Our target is the phage gp6-like head-tail connector protein.

Target sequence: MDKEHIVNQVKLLIPNNNENPDYDKIIDFTVDKIMNDIANYCNIPIDELPNELSTVVVNMTVQAIKVNGFLDGESATNIQSLNEGDTSVTFKPMSDIYLALQGLNPITDNYTNILNNFRRLPE

Starting binder: SLEALLAKVRRSLRIAKMLIEQSRGPGPFNRRLRKLAEEDYREALAAERKVLELIERRRREEYGEGGEEENQ

Modelled complex:
Amino acid sequence: MDKEHIVNQVKLLIPNNNENPDYDKIIDFTVDKIMNDIANYCNIPIDELPNELSTVVVNMTVQAIKVNGFLDGESATNIQSLNEGDTSVTFKPMSDIYLALQGLNPITDNYTNILNNFRRLPE
Amino acid sequence: SLEALLAKVRRSLRIAKMLIEQSRGPGPFNRRLRKLAEEDYREALAAERKVLELIERRRREEYGEGGEEENQ
């Protein structure tokens, strides 16, 4: 399975209209998470994932990002700043997003129907 | 407030450290997660140093100016 192709397809479906500076990083890591979870579910080495699953990976990635709001702009929640007199501190906590992605269970019942066709038994 | 920001920065430090520990295992996903968490840890640590510096500067300005200004 070609990860670069998947990332490009996700970018077509979720364009960077808000100019989020972490756009590439968030999409790239979400694709990694989805591919890893599918590989584990199917018991297939990640580098041997069938190309037939590429559309499933794209759709699951787009859904995960939109439902969880991972790209809902720099304006929303990731930038903390304080201005007081001549002092200014800006901080962007990305670890909350990484923690949410690590704990995500993206494989729902409608996806298991498709994925079960590709599952490999151990041995 | 600077104290509220410090608390948020310290929360992020704890989360980043936890992600680094949880990503020790083998495989490309764990390597990617650890790299991202280590990057965020370094950025949060730099932010903590800045906030602590500003808290200390505010404290010095409240006491130091009073003391220094009386000694003409």
């Amino acid at each position: 399975m070609d990860k670069e192709h998947i990332v490009n397809q996700v970018k077509l479906l979720i364009p960077n209209n808000n100019e989020n500076p972490d756009y590439d990083k968030i999409i790239d890591f979400t694709v990694d998470k989805i591919m890893n979870d599918i590989a584990n579910y199917c018991n297939i080495p990640i580098d041997e994932l069938p190309n037939e699953l590429s559309t499933v990976v794209v759709n699951m990635t787009v859904q995960a990002i939109k439902v969880n709001g991972f790209l809902d702009g720099e304006s929303a929640t990731n930038i903390q700043s304080l201005n007081e007199g001549d002092t200014s501190v800006t901080f962007k906590p990305m670890s909350d997003i990484y923690l949410a992605l690590q704990g995500l269970n993206p494989i729902t019942d409608n996806y298991t129907n498709i994925l079960n066709n590709f599952r490999r038994l151990p041995e | 407030s600077l104290e509220a920001l410090l608390a948020k920065v310290r929360r992020s430090l704890r989360i980043a450290k936890m992600l680094i520990e949880q990503s020790r295992g083998p495989g490309p996903f764990n390597r990617r997660l650890r790299k991202l968490a280590e990057e965020d840890y370094r950025e949060a640590l730099a932010a903590e140093r800045k906030v602590l510096e500003l808290i200390e500067r505010r404290r010095r300005e409240e006491y130091g100016e009073g003391g220094e200004e009386e000694n003409q």

Every structure and outcome here is a model's prediction, and none has been checked by experiment.

We begin with Q22R and L36A. The binder's Q22 hydrogen-bonds to target Q102, while its L36 rests against target K25, F29 and Y98. Under these substitutions, the predicted interface becomes stronger, and this design becomes our baseline. R22 now leans on Q102, and A36 keeps F29 and Y98, although binder E39 loses its salt bridge to target K25. Alanine may let the helix settle closer, but we cannot divide the credit.

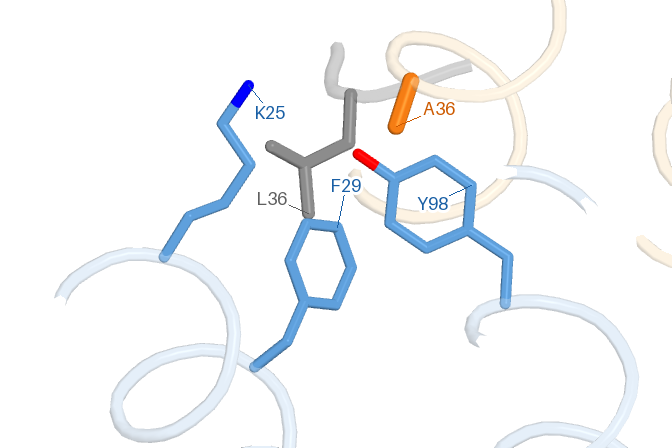
L36A beside target K25, F29 and Y98, with the old side chain gray, the new one orange and target residues blue. These views use one predicted model apiece and draw its polar contacts as dashes; the discussion ignores those that don't recur across predictions.

Next is S1V, at the binder's tip, where serine only grazes target L82. Benchmarked against the baseline, this design ranks lower for predicted binding. Valine grazes L82 too, so the contacts offer no explanation.

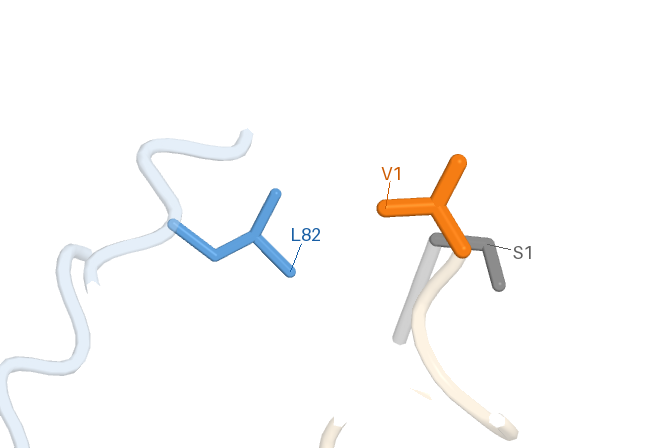
S1V with target L82.

Now take V9L and A47G, at binder positions that both lie against target F91. The computed effect on binding is neutral, so the baseline stays. L9 still reaches F91, while G47 merely brushes target V89. Either this patch is forgiving or the substitutions offset each other.

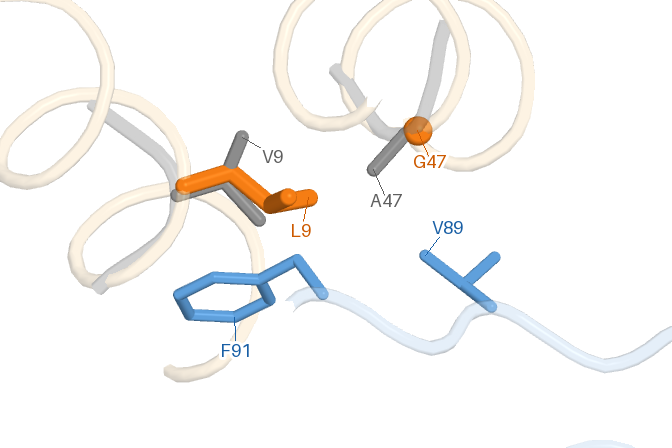
V9L and A47G with target V89 and F91.

The binder's S23 hardly reaches target Q102. If we introduce S23N, what we see in the model is steady binding, and we keep the serine. Asparagine is just as peripheral, and the small packing shifts elsewhere seem to balance out.

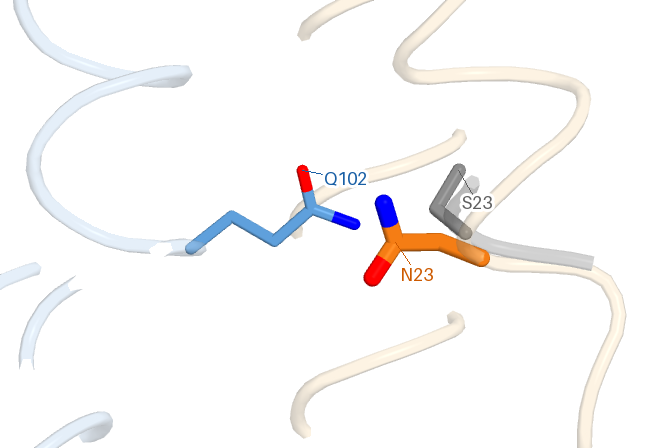
S23N with target Q102.

R57A shortens a binder arginine that skims target T87. It would seem that this leaves predicted affinity where it was, and the baseline is unchanged. Alanine has no lasting target contact, which suggests the arginine contributes little.

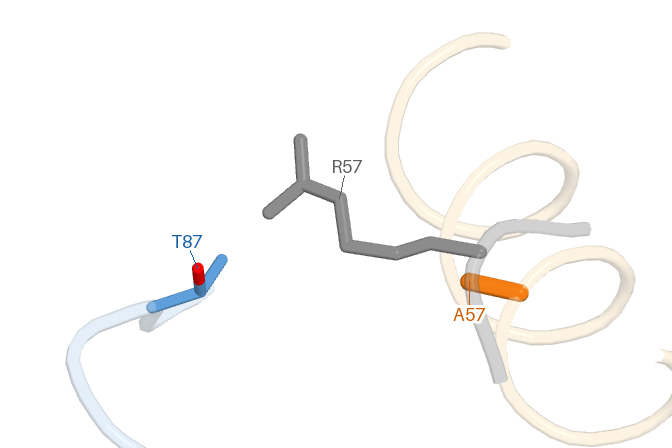
R57A with target T87.

Consider A36I with R58I. Binder A36 sits against target F29 and Y98, and binder R58 forms a salt bridge with target E84. Placed in the baseline, the pair shifts predicted binding unfavorably, and the model cannot position the binder reliably. Branched isoleucine might crowd the aromatic rings, or the lost salt bridge might be responsible.

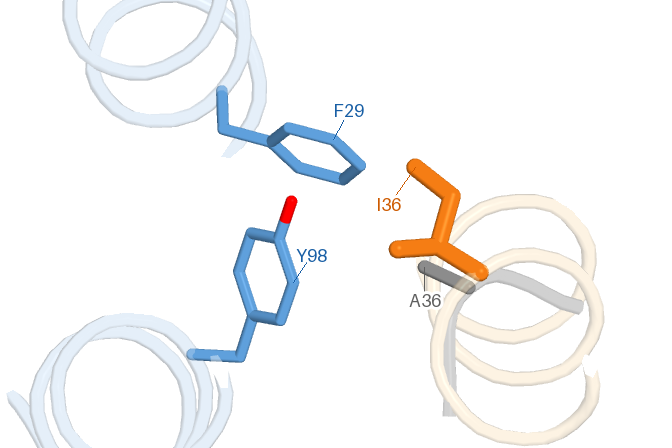
A36I with target F29 and Y98.

We turn to L2F and V51A. Binder L2 touches target L82 and E84, and binder V51 touches target V89. Under this pair, the modelled interface becomes neither stronger nor weaker, and we take neither forward. F2 keeps the same partners, while A51 almost loses V89, hinting that close packing there is dispensable.

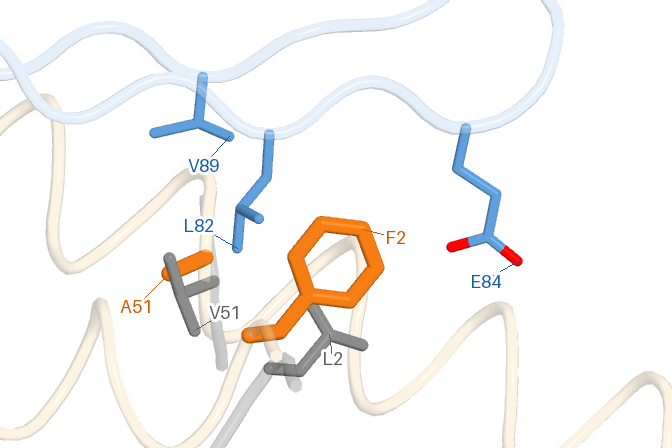
L2F and V51A with target L82, E84 and V89.

L5F changes a binder leucine nestled among target Q80, L82, V89 and F91. Against the baseline, this design ranks equally for predicted binding, so leucine stays. Phenylalanine meets the same neighbors; apparently there is room for a ring, but no reward for it.

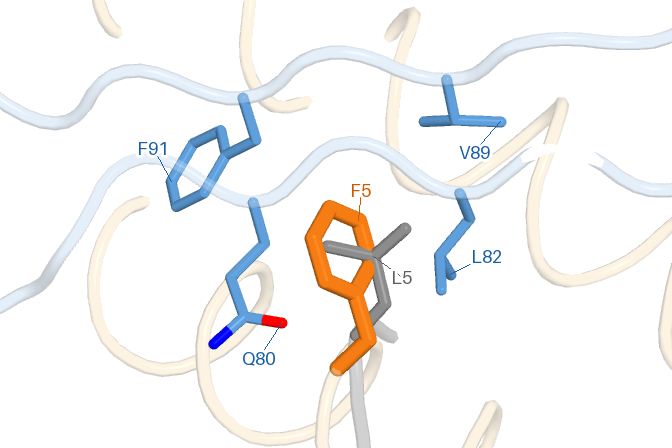
L5F with target Q80, L82, V89 and F91.

With K50F, we replace a binder lysine lying along target V89. The predicted effect is neutral, and we leave it behind. The ring touches target T87 as well as V89, but binder L5 and V51 lose V89, and binder L54 loses T87. It may simply be taking over its neighbors' work.

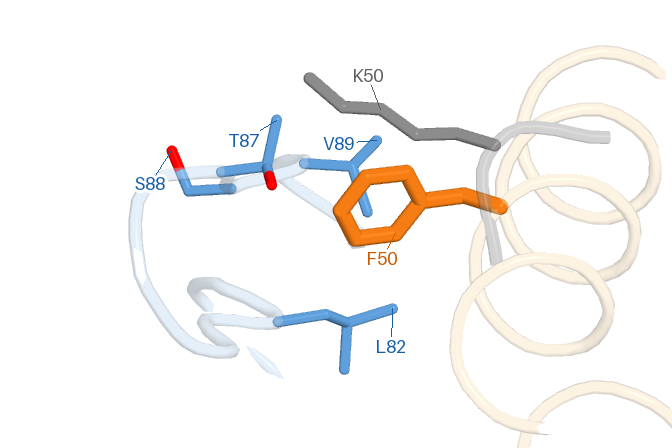
K50F with target L82, T87, S88 and V89.

Now for I15F and A16E. Binder I15 fits against target S95 and L99, while binder A16 only brushes S95. If we introduce both, we see much looser predicted binding, with no trustworthy arrangement of the complex. The ring may be too bulky, or the glutamate may be repelled by target D96 nearby.

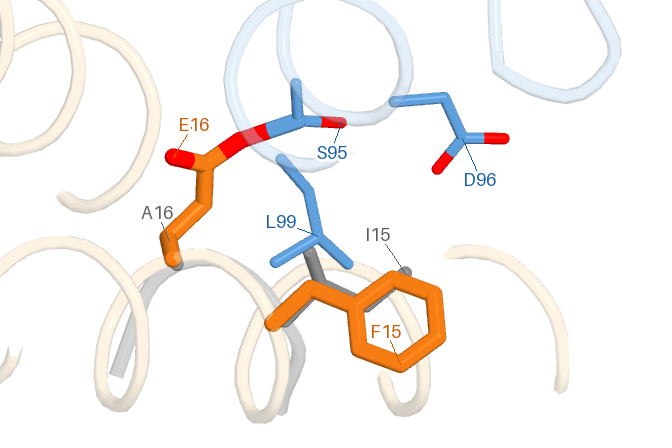
I15F and A16E with target S95, D96 and L99.

L5I returns us to the binder leucine among target Q80, L82, V89 and F91. This appears to leave computed affinity where it was, and the baseline stands. Isoleucine retains only L82. Since phenylalanine also makes no difference, the precise packing here probably matters little.

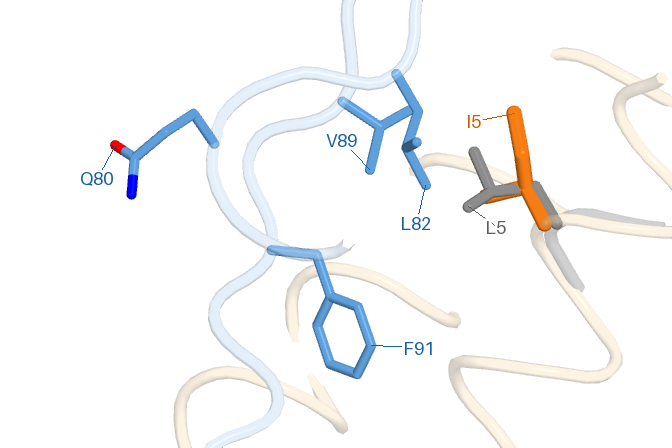
L5I with target Q80, L82, V89 and F91.

Next come A36F, where the binder's alanine meets target F29 and Y98, and V51F, where its valine meets target V89. Together they shift predicted binding sharply for the worse, and no dependable complex emerges. Crowding at position 36 would fit both this result and the A36I design, though each includes another substitution that could be to blame.

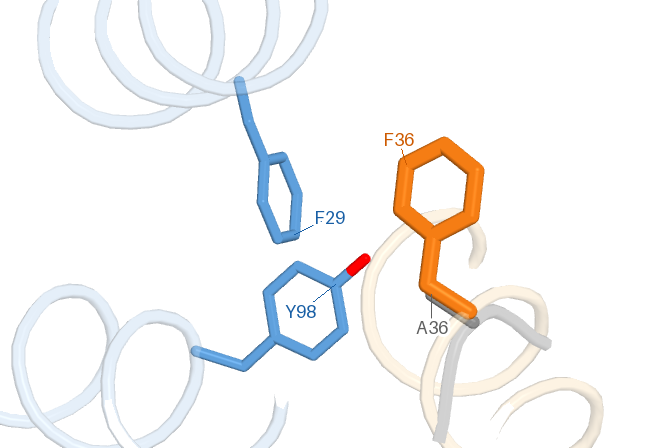
A36F with target F29 and Y98.

S1Y revisits the binder serine at the fringe of target L82. Under this substitution, the predicted interface becomes weaker, and the binder's placement is uncertain. Both valine and tyrosine fall short, so a small polar residue may suit the start of the helix, though the contacts cannot tell us why.

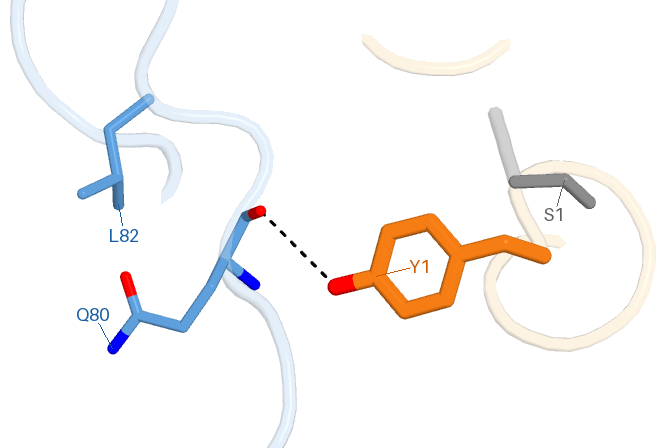
S1Y with target Q80 and L82.

Now we combine R11L and R32H. Binder R11 forms a salt bridge with target D96. Binder R32 bridges to target D28 and D32, rests on target F29, and lies near the like-charged target K3. Benchmarked against the baseline, this design ranks far lower for predicted binding, and the model finds no convincing way to seat it. Leucine is uncharged and histidine mostly so, making lost charge pairing a likely cause, at either site or both.

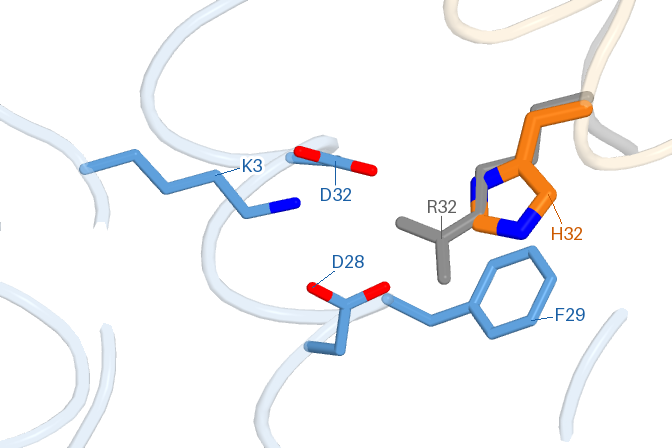
R32H with target K3, D28, F29 and D32.

L33M alters a binder leucine that touches target Y98 and Q102. The computed effect is favorable for binding, and this becomes the baseline. Methionine keeps those partners and also reaches target F29. Its longer, flexible chain probably follows the aromatic surface better than branched leucine can.

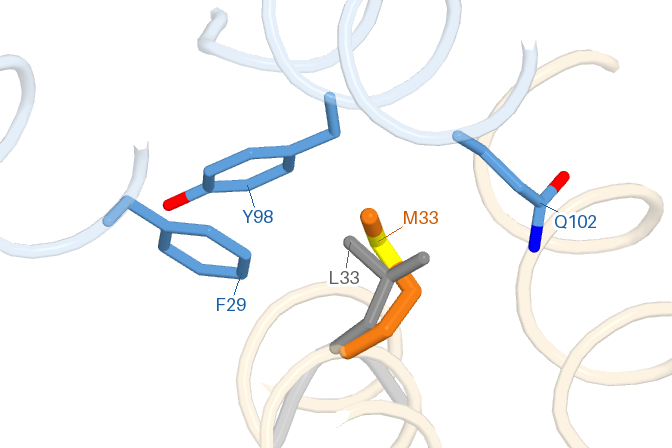
L33M with target F29, Y98 and Q102.

The binder's D40 hydrogen-bonds to the backbone of target M94 and S95, and to the S95 side chain. If we introduce D40L, we see tighter predicted binding, and we carry it forward. Leucine packs against S95, which now hydrogen-bonds to binder S12. Burying a carboxylate means stripping away its water, and here that cost may outweigh the hydrogen bonds it makes.

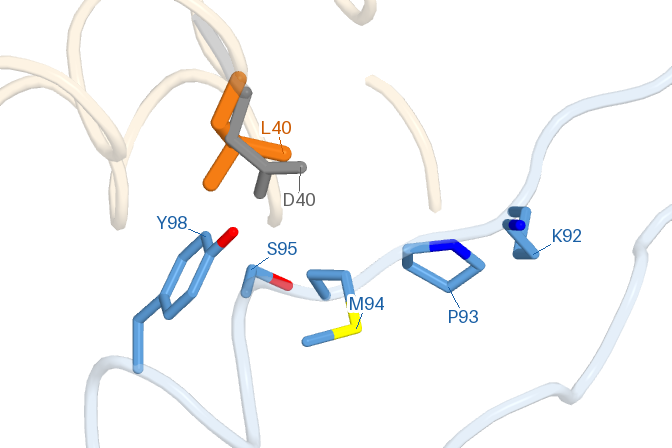
D40L with target K92, P93, M94, S95 and Y98.

Then we have R11K with L54A. Binder R11 pairs with target D96, and binder L54 lies across target E84, T87 and V89. It would seem that these leave predicted affinity far lower. K11 holds no stable target contact, A54 keeps only T87, and contacts around the binder's N-terminus rearrange. Positive charge alone evidently does not preserve the bridge, perhaps because lysine is shorter, but the lost leucine packing could also explain the drop.

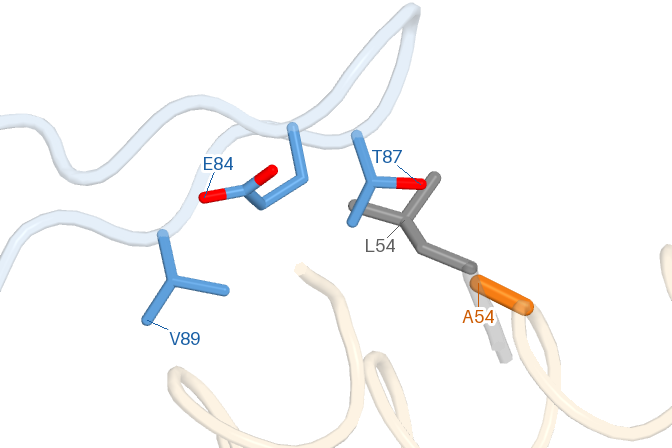
L54A with target E84, T87 and V89.

Now take R32K and A44E. Binder R32 forms salt bridges with target D28 and D32 and lies against target F29, near target K3; binder A44 touches target F91. Placed in the baseline, the pair shifts predicted binding favorably, and we keep both. K32 preserves the salt bridges and adds packing against D32, E44 makes no persistent target contact, and binder L40 now reaches target Y98. The binder may be settling toward the target's helices, though we cannot say which substitution drives that.

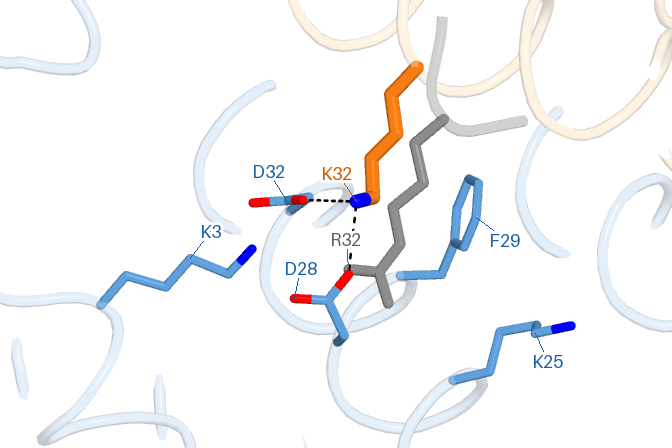
R32K with target K3, K25, D28, F29 and D32.

That gives us the best design overall, carrying Q22R, R32K, L33M, L36A, D40L and A44E. Its predicted binding is far better than the starting binder's, and the model is confident in its interface.

Final binder: SLEALLAKVRRSLRIAKMLIERSRGPGPFNRKMRKAAEELYREELAAERKVLELIERRRREEYGEGGEEENQ

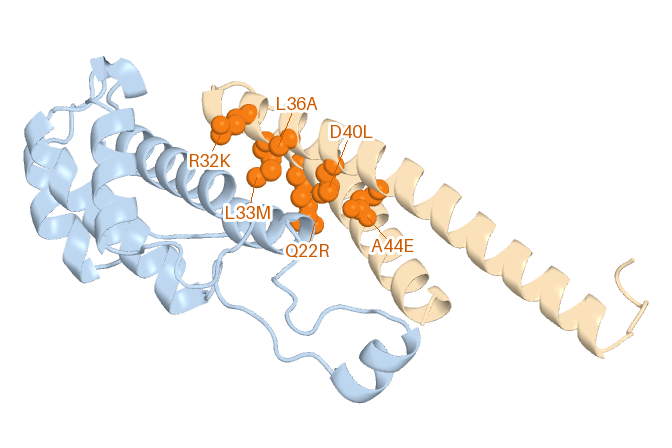
The final complex, with the target pale blue, the binder pale orange and side chains that differ from the start as orange spheres.

So what does this target want? The predictions favor a largely nonpolar face against target F29, Y98 and L99. On the binder's first helix, I15 and L19 cover L99, while L19 and R22 lean on target Q102. On its second helix, a flexible methionine at 33 and a small alanine at 36 meet target F29 and Y98, and leucine is preferred to aspartate at 40. The binder's own F29 lies against target F29, D32, K33 and N36, though we never vary it.

Around that face, the predictions favor polar partners: arginine at binder position 11 for target D96, serine at 12 for target S95, and a positive side chain at 32 for target D28 and D32. The binder's contacts with the target stretch from Q80 to F91 often tolerate change, but adding aromatic bulk there brings no predicted gain.

What the predictions disfavor is valine or tyrosine at binder position 1. They also caution against enlarging position 36, putting bulk or negative charge at 15 and 16, replacing R11, shortening L54 or removing the charge at 32, although each of those warnings comes from paired substitutions and remains an inference.